Mutational analysis of a minibinder against a C-type lysozyme inhibitor domain-containing protein

The target was a C-type lysozyme inhibitor domain-containing protein.

Target sequence: MHYSSRLFTLMWIVPLAVLSACSSQAAKDQGAGTPDRGGASSSASASGLATDTATVTPSFDCAKATLKVELAVCANPRLARLDGELTRLYDKAGKTPGIDRGQLQRLQGGWLNKRNACAAASDATVCLIDAYAGRIADLRSTYPAVNDDAGMSLGPIVWHCAGKPDVVSTFFNDVAGGDDSFVYLKWSGKAAVLEQAVSASGARYEGRLGDGDYEFWTKGNETQFSVPGAVGINCTETNG

Starting minibinder: MARVTTEEFLAMTPEQKRAYIQVGGHTRERRFLLELYIELKDKAEELVERGDPEAPELLKQVKELKEEIAAAR

Predicted complex (target, then binder):
């Protein structure tokens, strides 16, 4: 057992030399003459995600963006993808038969004002992520046409915690885009964005809010939810 | 579709894996697939950091799962 690891280490050194060659290739000027800067232009193409919405804004042309928050959305791949997801779900909600479209539009306008107020936040990016995730979660919880949709976001998922109010989660996974994972939680009149963290099993999400550390650790139909100053609570996904 | 463990998934044949992923295309089952993906990705990253000889094969399977999940919309 010990000696096979050392023999594999020598064989790994040969592949590591290949990895070193890949690093050297990455250090080489491979982008100097190529339009790989189109990848950055692809980030600017986030404006295309916003072109078709009936909303007052977020479907904005990044080449024409002047507001601080618009520039932040254009420059941050997570925010750009969240803007596209919100736009997609907003349009889908608007197609729900029998809904009050005037109210949907007014709520979206009010949300947009709230989003733009993130320009005054101490961390505008965190403020924007919370705003987008929260609006997406609200749309998914409110409109039947949206709540079974499976895009970048999934949910709502309702978790029953014996003796405690339910926790509602919306999961964000952009496997095709950037392999970016986080969860938005609502519980007891509170809300939080928690970032995926390494775990031995299941999917673990963590974050620090003003009152301390939070953890949400899912494994199938079960989760352990930990809030500051309390023992983690075991909760079970409801079946709808 | 029932949730499977990482061990159960890794023990599947390629055909069984593809079938499992396709059945899990709905919202709830897609969450289980994404949980499985996160779980396997974290394990693969741990093995890479330790220089474990199983890392290349696990990385290959994580990449294949990622691609199948992305395609199974």
């Amino acid at each position: 057992m010990h000696y096979s690891s050392r023999l594999f280490t020598l064989m790994w050194i040969v592949p590591l030399a290949v990895l070193s060659a890949c690093s050297s290739q990455a250090a080489k000027d491979q982008g100097a003459g190529t339009p790989d800067r189109g990848g950055a232009s692809s980030s600017a193409s986030a404006s295309g995600l916003a072109t078709d919405t009936a909303t007052v804004t977020p479907s904005f042309d990044c080449a024409k963006a002047t507001l601080k928050v618009e520039l932040a959305v254009c420059a941050n791949p997570r925010l750009a993808r969240l803007d596209g997801e919100l736009t997609r779900l907003y349009d889908k909600a608007g197609k729900t038969p029998g809904i009050d479209r005037g109210q949907l539009q007014r709520l979206q306008g009010g949300w947009l004002n709230k989003r733009n107020a993130c320009a005054a936040a101490s961390d505008a990016t965190v403020c924007l992520i919370d705003a987008y995730a929260g609006r997406i979660a609200d749309l998914r919880s409110t409109y039947p046409a949206v709540n079974d949709d499976a895009g970048m976001s999934l949910g709502p998922i309702v978790w029953h915690c014996a003796g405690k109010p339910d926790v509602v989660s919306t999961f964000f996974n952009d496997v095709a885009g950037g392999d970016d994972s986080f969860v938005y939680l609502k519980w007891s009149g509170k809300a939080a964005v928690l970032e995926q963290a390494v775990s031995a099993s299941g999917a673990r999400y963590e974050g620090r809010l003003g009152d301390g550390d939070y953890e949400f650790w899912t494994k199938g139909n079960e989760t352990q939810f930990s809030v500051p100053g309390a023992v983690g609570i075991n909760c079970t996904e409801t079946n709808g | 579709m029932a949730r499977v463990t990482t061990e159960e998934f890794l023990a599947m044949t390629p055909e069984q894996k593809r079938a499992y992923i396709q059945v899990g295309g709905h919202t709830r089952e897609r969450r289980f697939l994404l949980e499985l993906y996160i779980e396997l990705k974290d394990k693969a990253e741990e093995l890479v950091e330790r220089g474990d000889p199983e890392a290349p094969e696990l990385l290959k399977q994580v990449k294949e799962l990622k691609e199948e999940i992305a395609a199974a919309r």

All structures and binding effects described here were predicted by computation, and none was measured experimentally.

The first candidate carried R28P/I38F/D42N. In the starting binder, R28 formed a salt bridge with target E237, I38 rested against target Q196 and A203, and D42 contacted target V198 and hydrogen-bonded to Q196 and the S199 backbone. The mutations were predicted to leave the stability of the complex essentially unchanged, and the starting design remained the incumbent. F38 kept both neighbours, whereas P28 and N42 only grazed the target. The lost bonds may have been dispensable, or offset by gains such as a hydrogen bond from binder R73 to the target's A150 backbone.

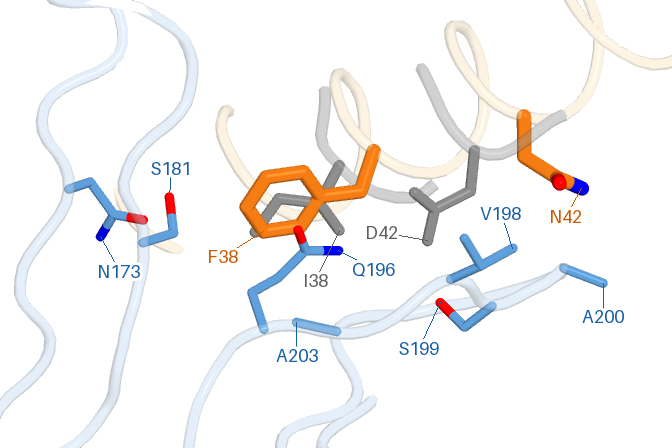
I38F and D42N near target Q196, V198, S199 and A203, with old side chains in gray, new ones in orange and target residues in blue. Here and below, any dashes link polar atoms that lie close in one sampled model; the text goes by what most predictions agree on, which may be fewer bonds.

In L34V/E35I/P53A, binder L34 had touched target N173, while E35 had hydrogen-bonded to target T218 and the backbone of K219 and G220. P53 had no steady contact. The set was predicted to destabilize the complex severely, and the binder could not be placed reliably. Isoleucine cannot make the side-chain hydrogen bonds of glutamate, and two β-branched residues may also have strained the binding helix.

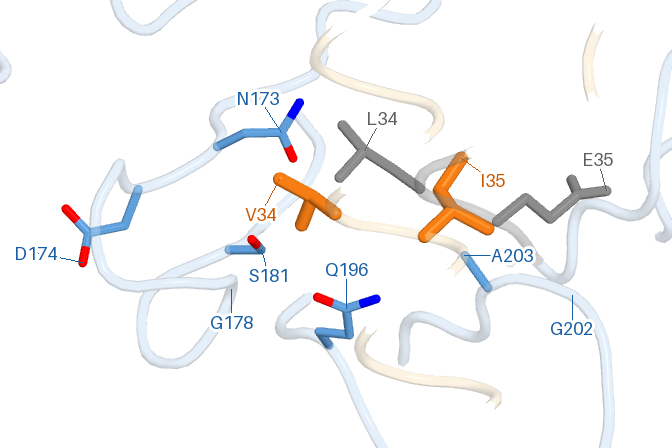
E35I and L34V near target N173, G202 and A203.

The next candidate, I38A/E39Q/K66F, changed the binder's I38 together with E39, which lay against target S201 and hydrogen-bonded to the G202 backbone, and K66, which touched target V175. A large destabilization was predicted, with no dependable binding mode. Alanine perhaps left too little side chain to cover target Q196 and A203, although its effect was not isolated.

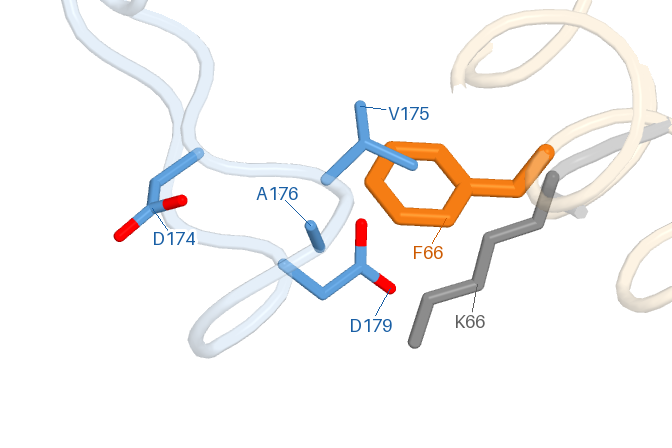
K66F, overlaid on the incumbent's pose, near target D174, V175 and D179.

T5S/F32L/K66R combined a binder loop position lacking steady contact with F32, which rested on target G220, and K66, beside target V175. These mutations were predicted to destabilize the complex greatly. No trustworthy arrangement emerged, and the original contacts do not explain so large an effect from fairly conservative changes.

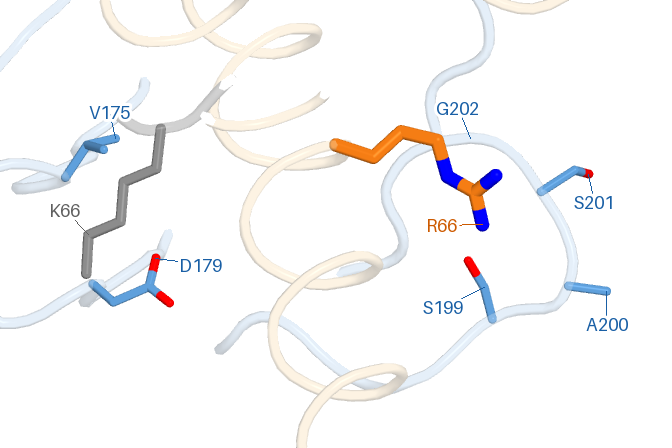
K66R, overlaid on the incumbent's pose, near target V175 and D179.

Binder R30, lying against target A150 and L154, was mutated in R30A/F32E/E39Q, along with the residues touching target G220 and G202. The prediction was a much less stable complex, without a well-defined pose. Shortening R30 and placing a charge at position 32 plausibly removed nonpolar contact at two sites.

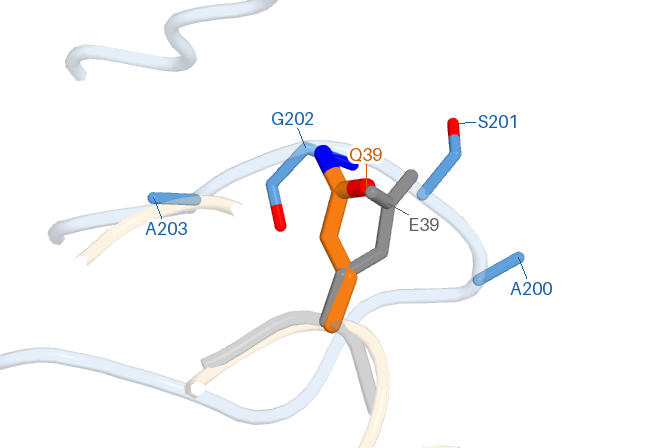
E39Q, overlaid on the incumbent's pose, near target S201 and G202.

R28K/E35S/E39D kept polar side chains at the binder positions that had bonded to target E237, T218 and G202. It was predicted to destabilize the complex. The binder moved to a different pose, with D39 against target A75, K28 brushing target A120 to S122, and S35 just reaching target T125. All three replacements were shorter, which suggests that polarity without sufficient reach could not hold the original site.

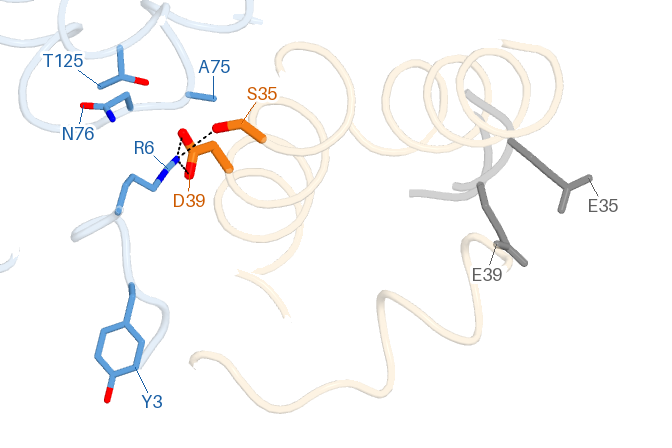
E35S and E39D near target A75, N76 and T125, with the old binder overlaid on the new pose.

Of the binder residues altered in L34M/D52P/P56A, only L34 had a steady target partner, N173. Severe destabilization was predicted, and the binder's position became uncertain. Methionine is a mild substitute for leucine, so moving a proline at the turn into the fourth helix may instead have disturbed the binder's fold.

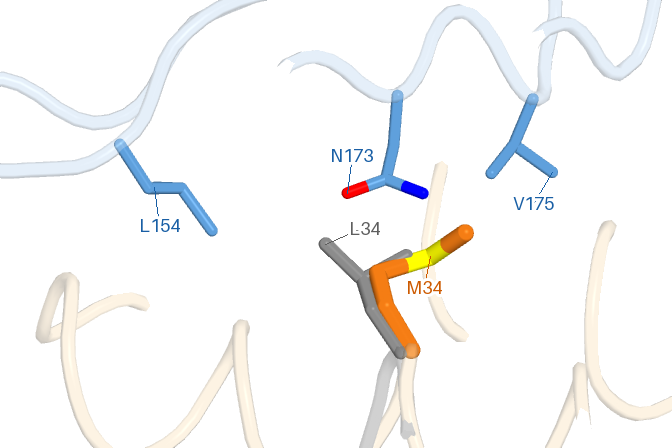
L34M, overlaid on the incumbent's pose, near target L154, N173 and V175.

L34Y/E35D/E39L acted on the stretch of binder helix facing target N173, T218 and G202. Together the mutations were predicted to destabilize the complex heavily, leaving no credible pose. Aspartate may have fallen short of T218, leucine offered no side-chain hydrogen bond to G202, and tyrosine added considerable bulk.

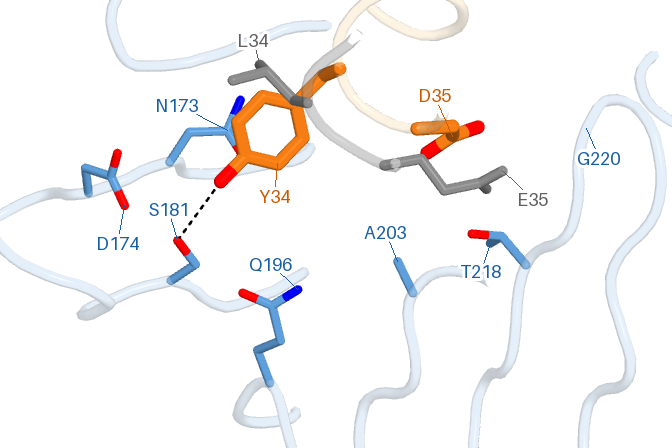
L34Y and E35D near target N173, T218 and G220.

The candidate E35L/K41H/D42K replaced the binder's hydrogen-bonding partners for target T218 and S199, as well as K41, which touched target D179. The modelled complex was far less stable, and its geometry was unresolved. Likely liabilities were a nonpolar residue facing T218 and a shorter, mostly neutral one beside an aspartate.

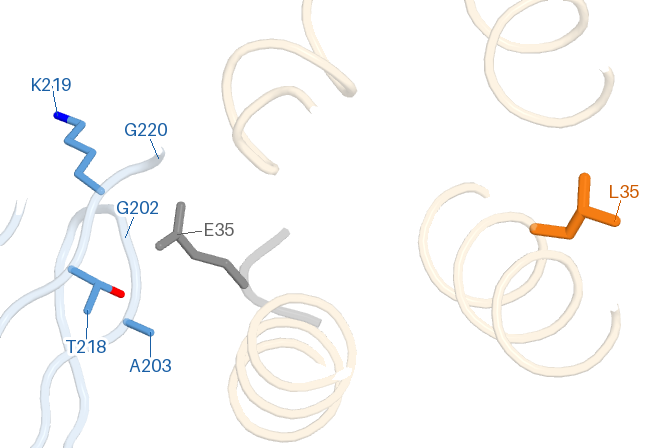
E35L, overlaid on the incumbent's pose, near target T218, K219 and G220.

F32V/D42E/A70T altered the binder's contact with target G220, its aspartate beside target Q196, V198 and S199, and an alanine with no steady partner. It too was predicted to destabilize the complex greatly, and no reliable pose was found. Valine might have covered G220 poorly, and the longer glutamate might have fitted badly against the S199 loop.

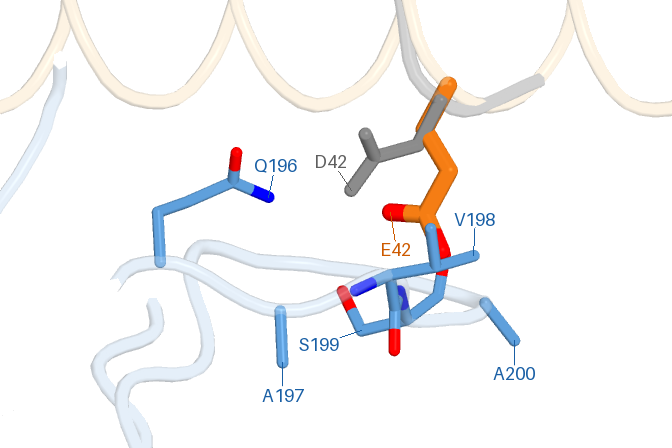
D42E, overlaid on the incumbent's pose, near target Q196, V198 and S199.

In F32R/L34I/D42L, the original binder residues had met target G220, N173 and the Q196 to S199 segment, respectively. A large loss of stability was predicted, and the binder had no clear placement. Exchanging a nonpolar residue for a charged one at position 32, and the reverse at 42, may have mismatched both surfaces.

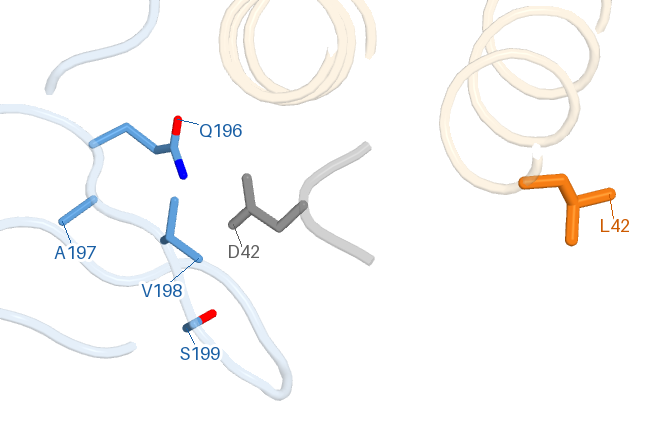
D42L, overlaid on the incumbent's pose, near target Q196, V198 and S199.

R3A/R31M/E39P changed binder R3, beside target G220, and E39, beside target G202. It also replaced R31, which lay across target I157, W159 and F171 while forming a salt bridge with E237 and a hydrogen bond to the G220 backbone. The candidate was predicted to destabilize the complex profoundly and gave no settled pose. Methionine could mimic the arginine's hydrocarbon stem but not its charged tip, and proline probably disrupted the helix.

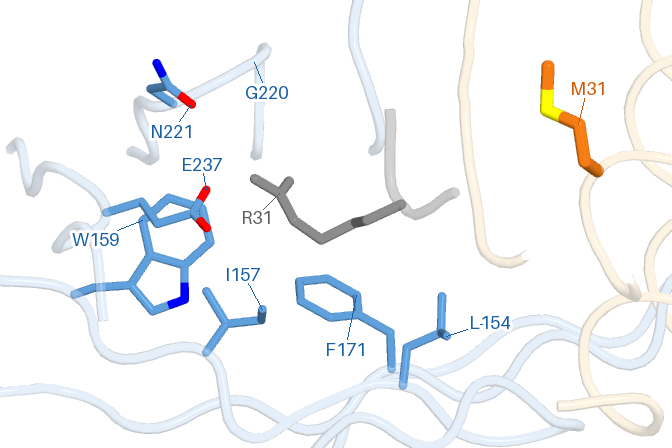
R31M, overlaid on the incumbent's pose, near target I157, W159, F171 and E237.

R31H/E35Y/K41R replaced the same binder arginine, along with the residues facing target T218 and D179. The predicted destabilization was again large, with the binding mode undetermined. Histidine probably could not span the hydrophobic patch to reach target E237, and tyrosine may have been too bulky beside T218.

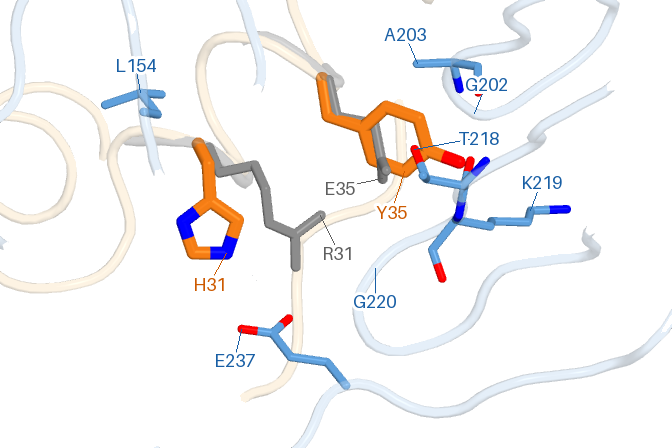
R31H and E35Y, overlaid on the incumbent's pose, near target T218, G220 and E237.

H26G/F32L/I38F joined a mutation at binder H26, which had no steady contact, to changes at the residues resting on target G220 and on Q196 and A203. This combination was predicted to stabilize the complex and became the incumbent. L32 retained G220, F38 additionally reached target S181, and G26 lightly touched target D149. Elsewhere, binder K66 gained a salt bridge with target D179, while binder T27 and A70 met target I157 and A176. The larger ring may have filled its site better, and glycine may have eased the approach of the loop. Neither can take sole credit, and both I38F and F32L had already appeared in candidates that brought no gain.

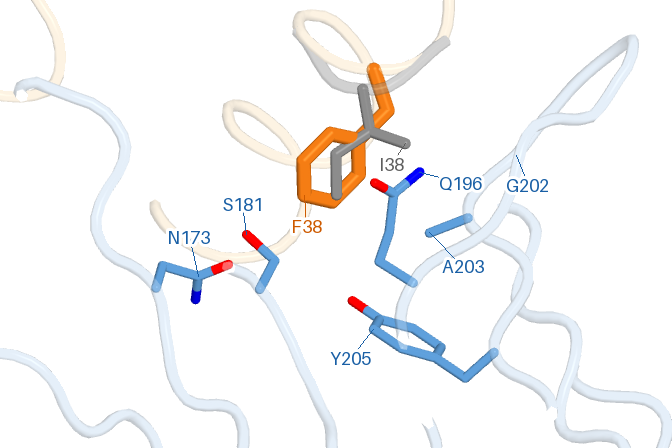
I38F near target S181, Q196 and A203.

On this background, E35D/D42F/A70E changed the binder residues bonded to target T218 and S199, and the alanine now touching target A176. It was predicted to destabilize the complex sharply, with no convincing pose. Aspartate again shortened position 35, phenylalanine removed a hydrogen-bonding group, and E70 may have been repelled by nearby target aspartates.

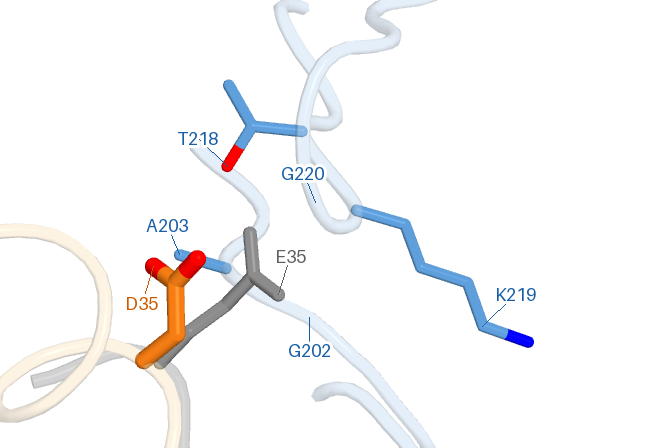
E35D near target T218, K219 and G220.

L34M/E35Q/K41R was also built on the incumbent, in which binder L34 touched target N173, E35 hydrogen-bonded to target T218 and G220, and K41 lay against target D179. Further stabilization of the complex was predicted, and this candidate became the incumbent. M34 kept N173, Q35 preserved both hydrogen bonds, and R41 formed a salt bridge with D179 and a hydrogen bond to target Q196. Binder T27 gained a backbone-to-backbone hydrogen bond with target D148 but lost target L154 and I157, and binder E29 came close to the like-charged D148. Glutamine's performance suggests that position 35 needed length and hydrogen bonding more than charge. Arginine's ability to engage two partners plausibly helped, though no mutation was tested alone. The earlier losses with L34M and K41R probably reflected their accompanying mutations.

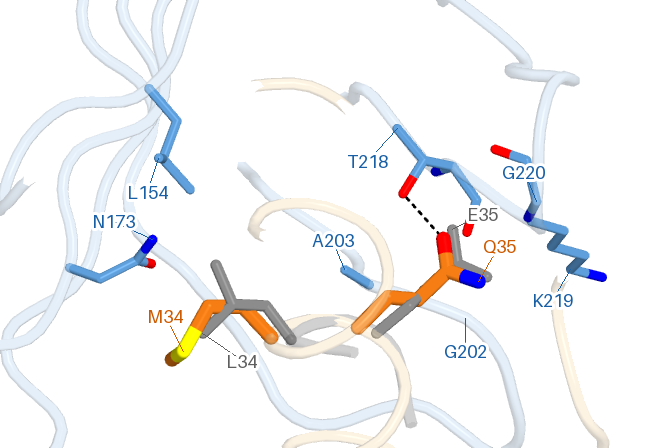
E35Q and L34M near target N173, T218 and G220.

R3Y/R28I/R31N removed three arginines from this incumbent. R3 touched target G220, R28 engaged target E237, T238 and N239, and R31 linked the target's hydrophobic patch to E237. The mutations were predicted to destabilize the complex severely, and no pose could be trusted. Both salt bridges to E237 were forfeited. Since an earlier candidate had tolerated the loss of R28, R31 seems the likelier cause.

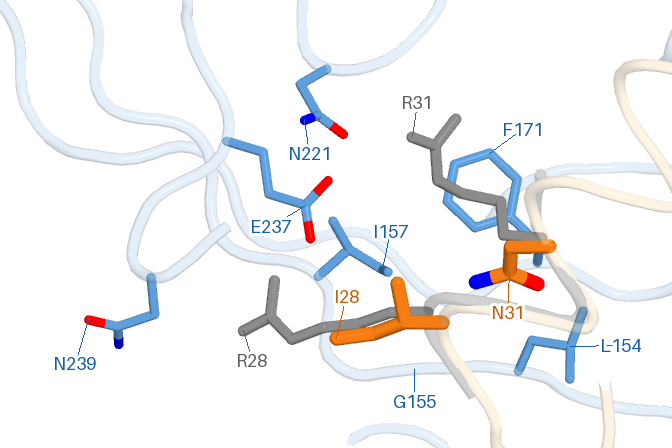
R31N and R28I, overlaid on the incumbent's pose, near target I157, F171, E237 and N239.

In Y37W/E39R/R41D, binder Y37 had hydrogen-bonded to target D179, E39 to the target's G202 backbone, and R41 to target Q196 while pairing with D179. A far less stable complex was predicted, without a reliable pose. D179 would have lost a hydroxyl partner and faced a like charge, and the charge reversal at position 39 may have added to the cost.

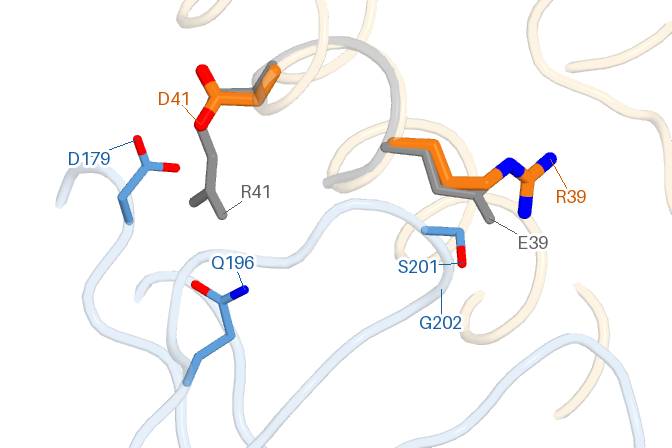
E39R and R41D, overlaid on the incumbent's pose, near target D179, Q196, S201 and G202.

The best design overall therefore carried H26G/F32L/L34M/E35Q/I38F/K41R. Its interface was modelled with confidence, and it was predicted to form a far more stable complex than the starting binder.

Final sequence: MARVTTEEFLAMTPEQKRAYIQVGGGTRERRLLMQLYFELRDKAEELVERGDPEAPELLKQVKELKEEIAAAR

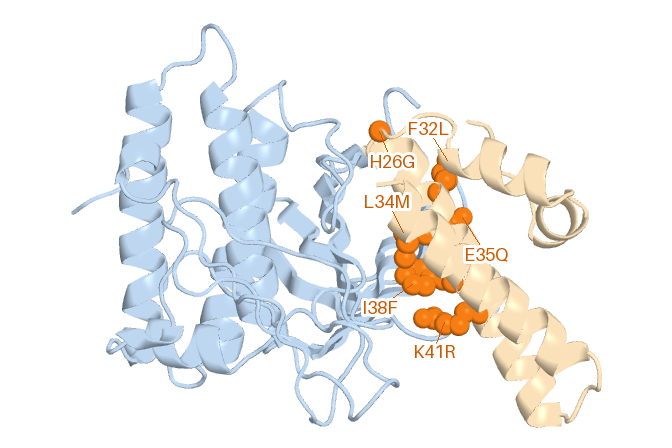
The final complex, with the target in pale blue, the binder in pale orange and the side chains that differ from the start as orange spheres.

Taken together, the predictions favored an interface carried by the binder's third helix, although every position was judged alongside other mutations. They favored arginine at 31, with its stem across target I157, W159 and F171 and its tip at E237, and a glutamine or glutamate at 35, long enough to hydrogen-bond to target T218 and G220. Nonpolar residues suited the positions between and beyond these: leucine or phenylalanine at 32 over target G220, methionine or leucine at 34 beside target N173, and a bulky residue such as phenylalanine at 38 against target Q196 and A203. Target D179 was best served by binder Y37, R41 and K66, while binder E39 and D42 held the target backbone at G202 and S199. The predictions disfavored candidates that replaced R31 or E39, made position 35 shorter, nonpolar or aromatic, put a charge at 32, or set an acidic residue opposite target D179.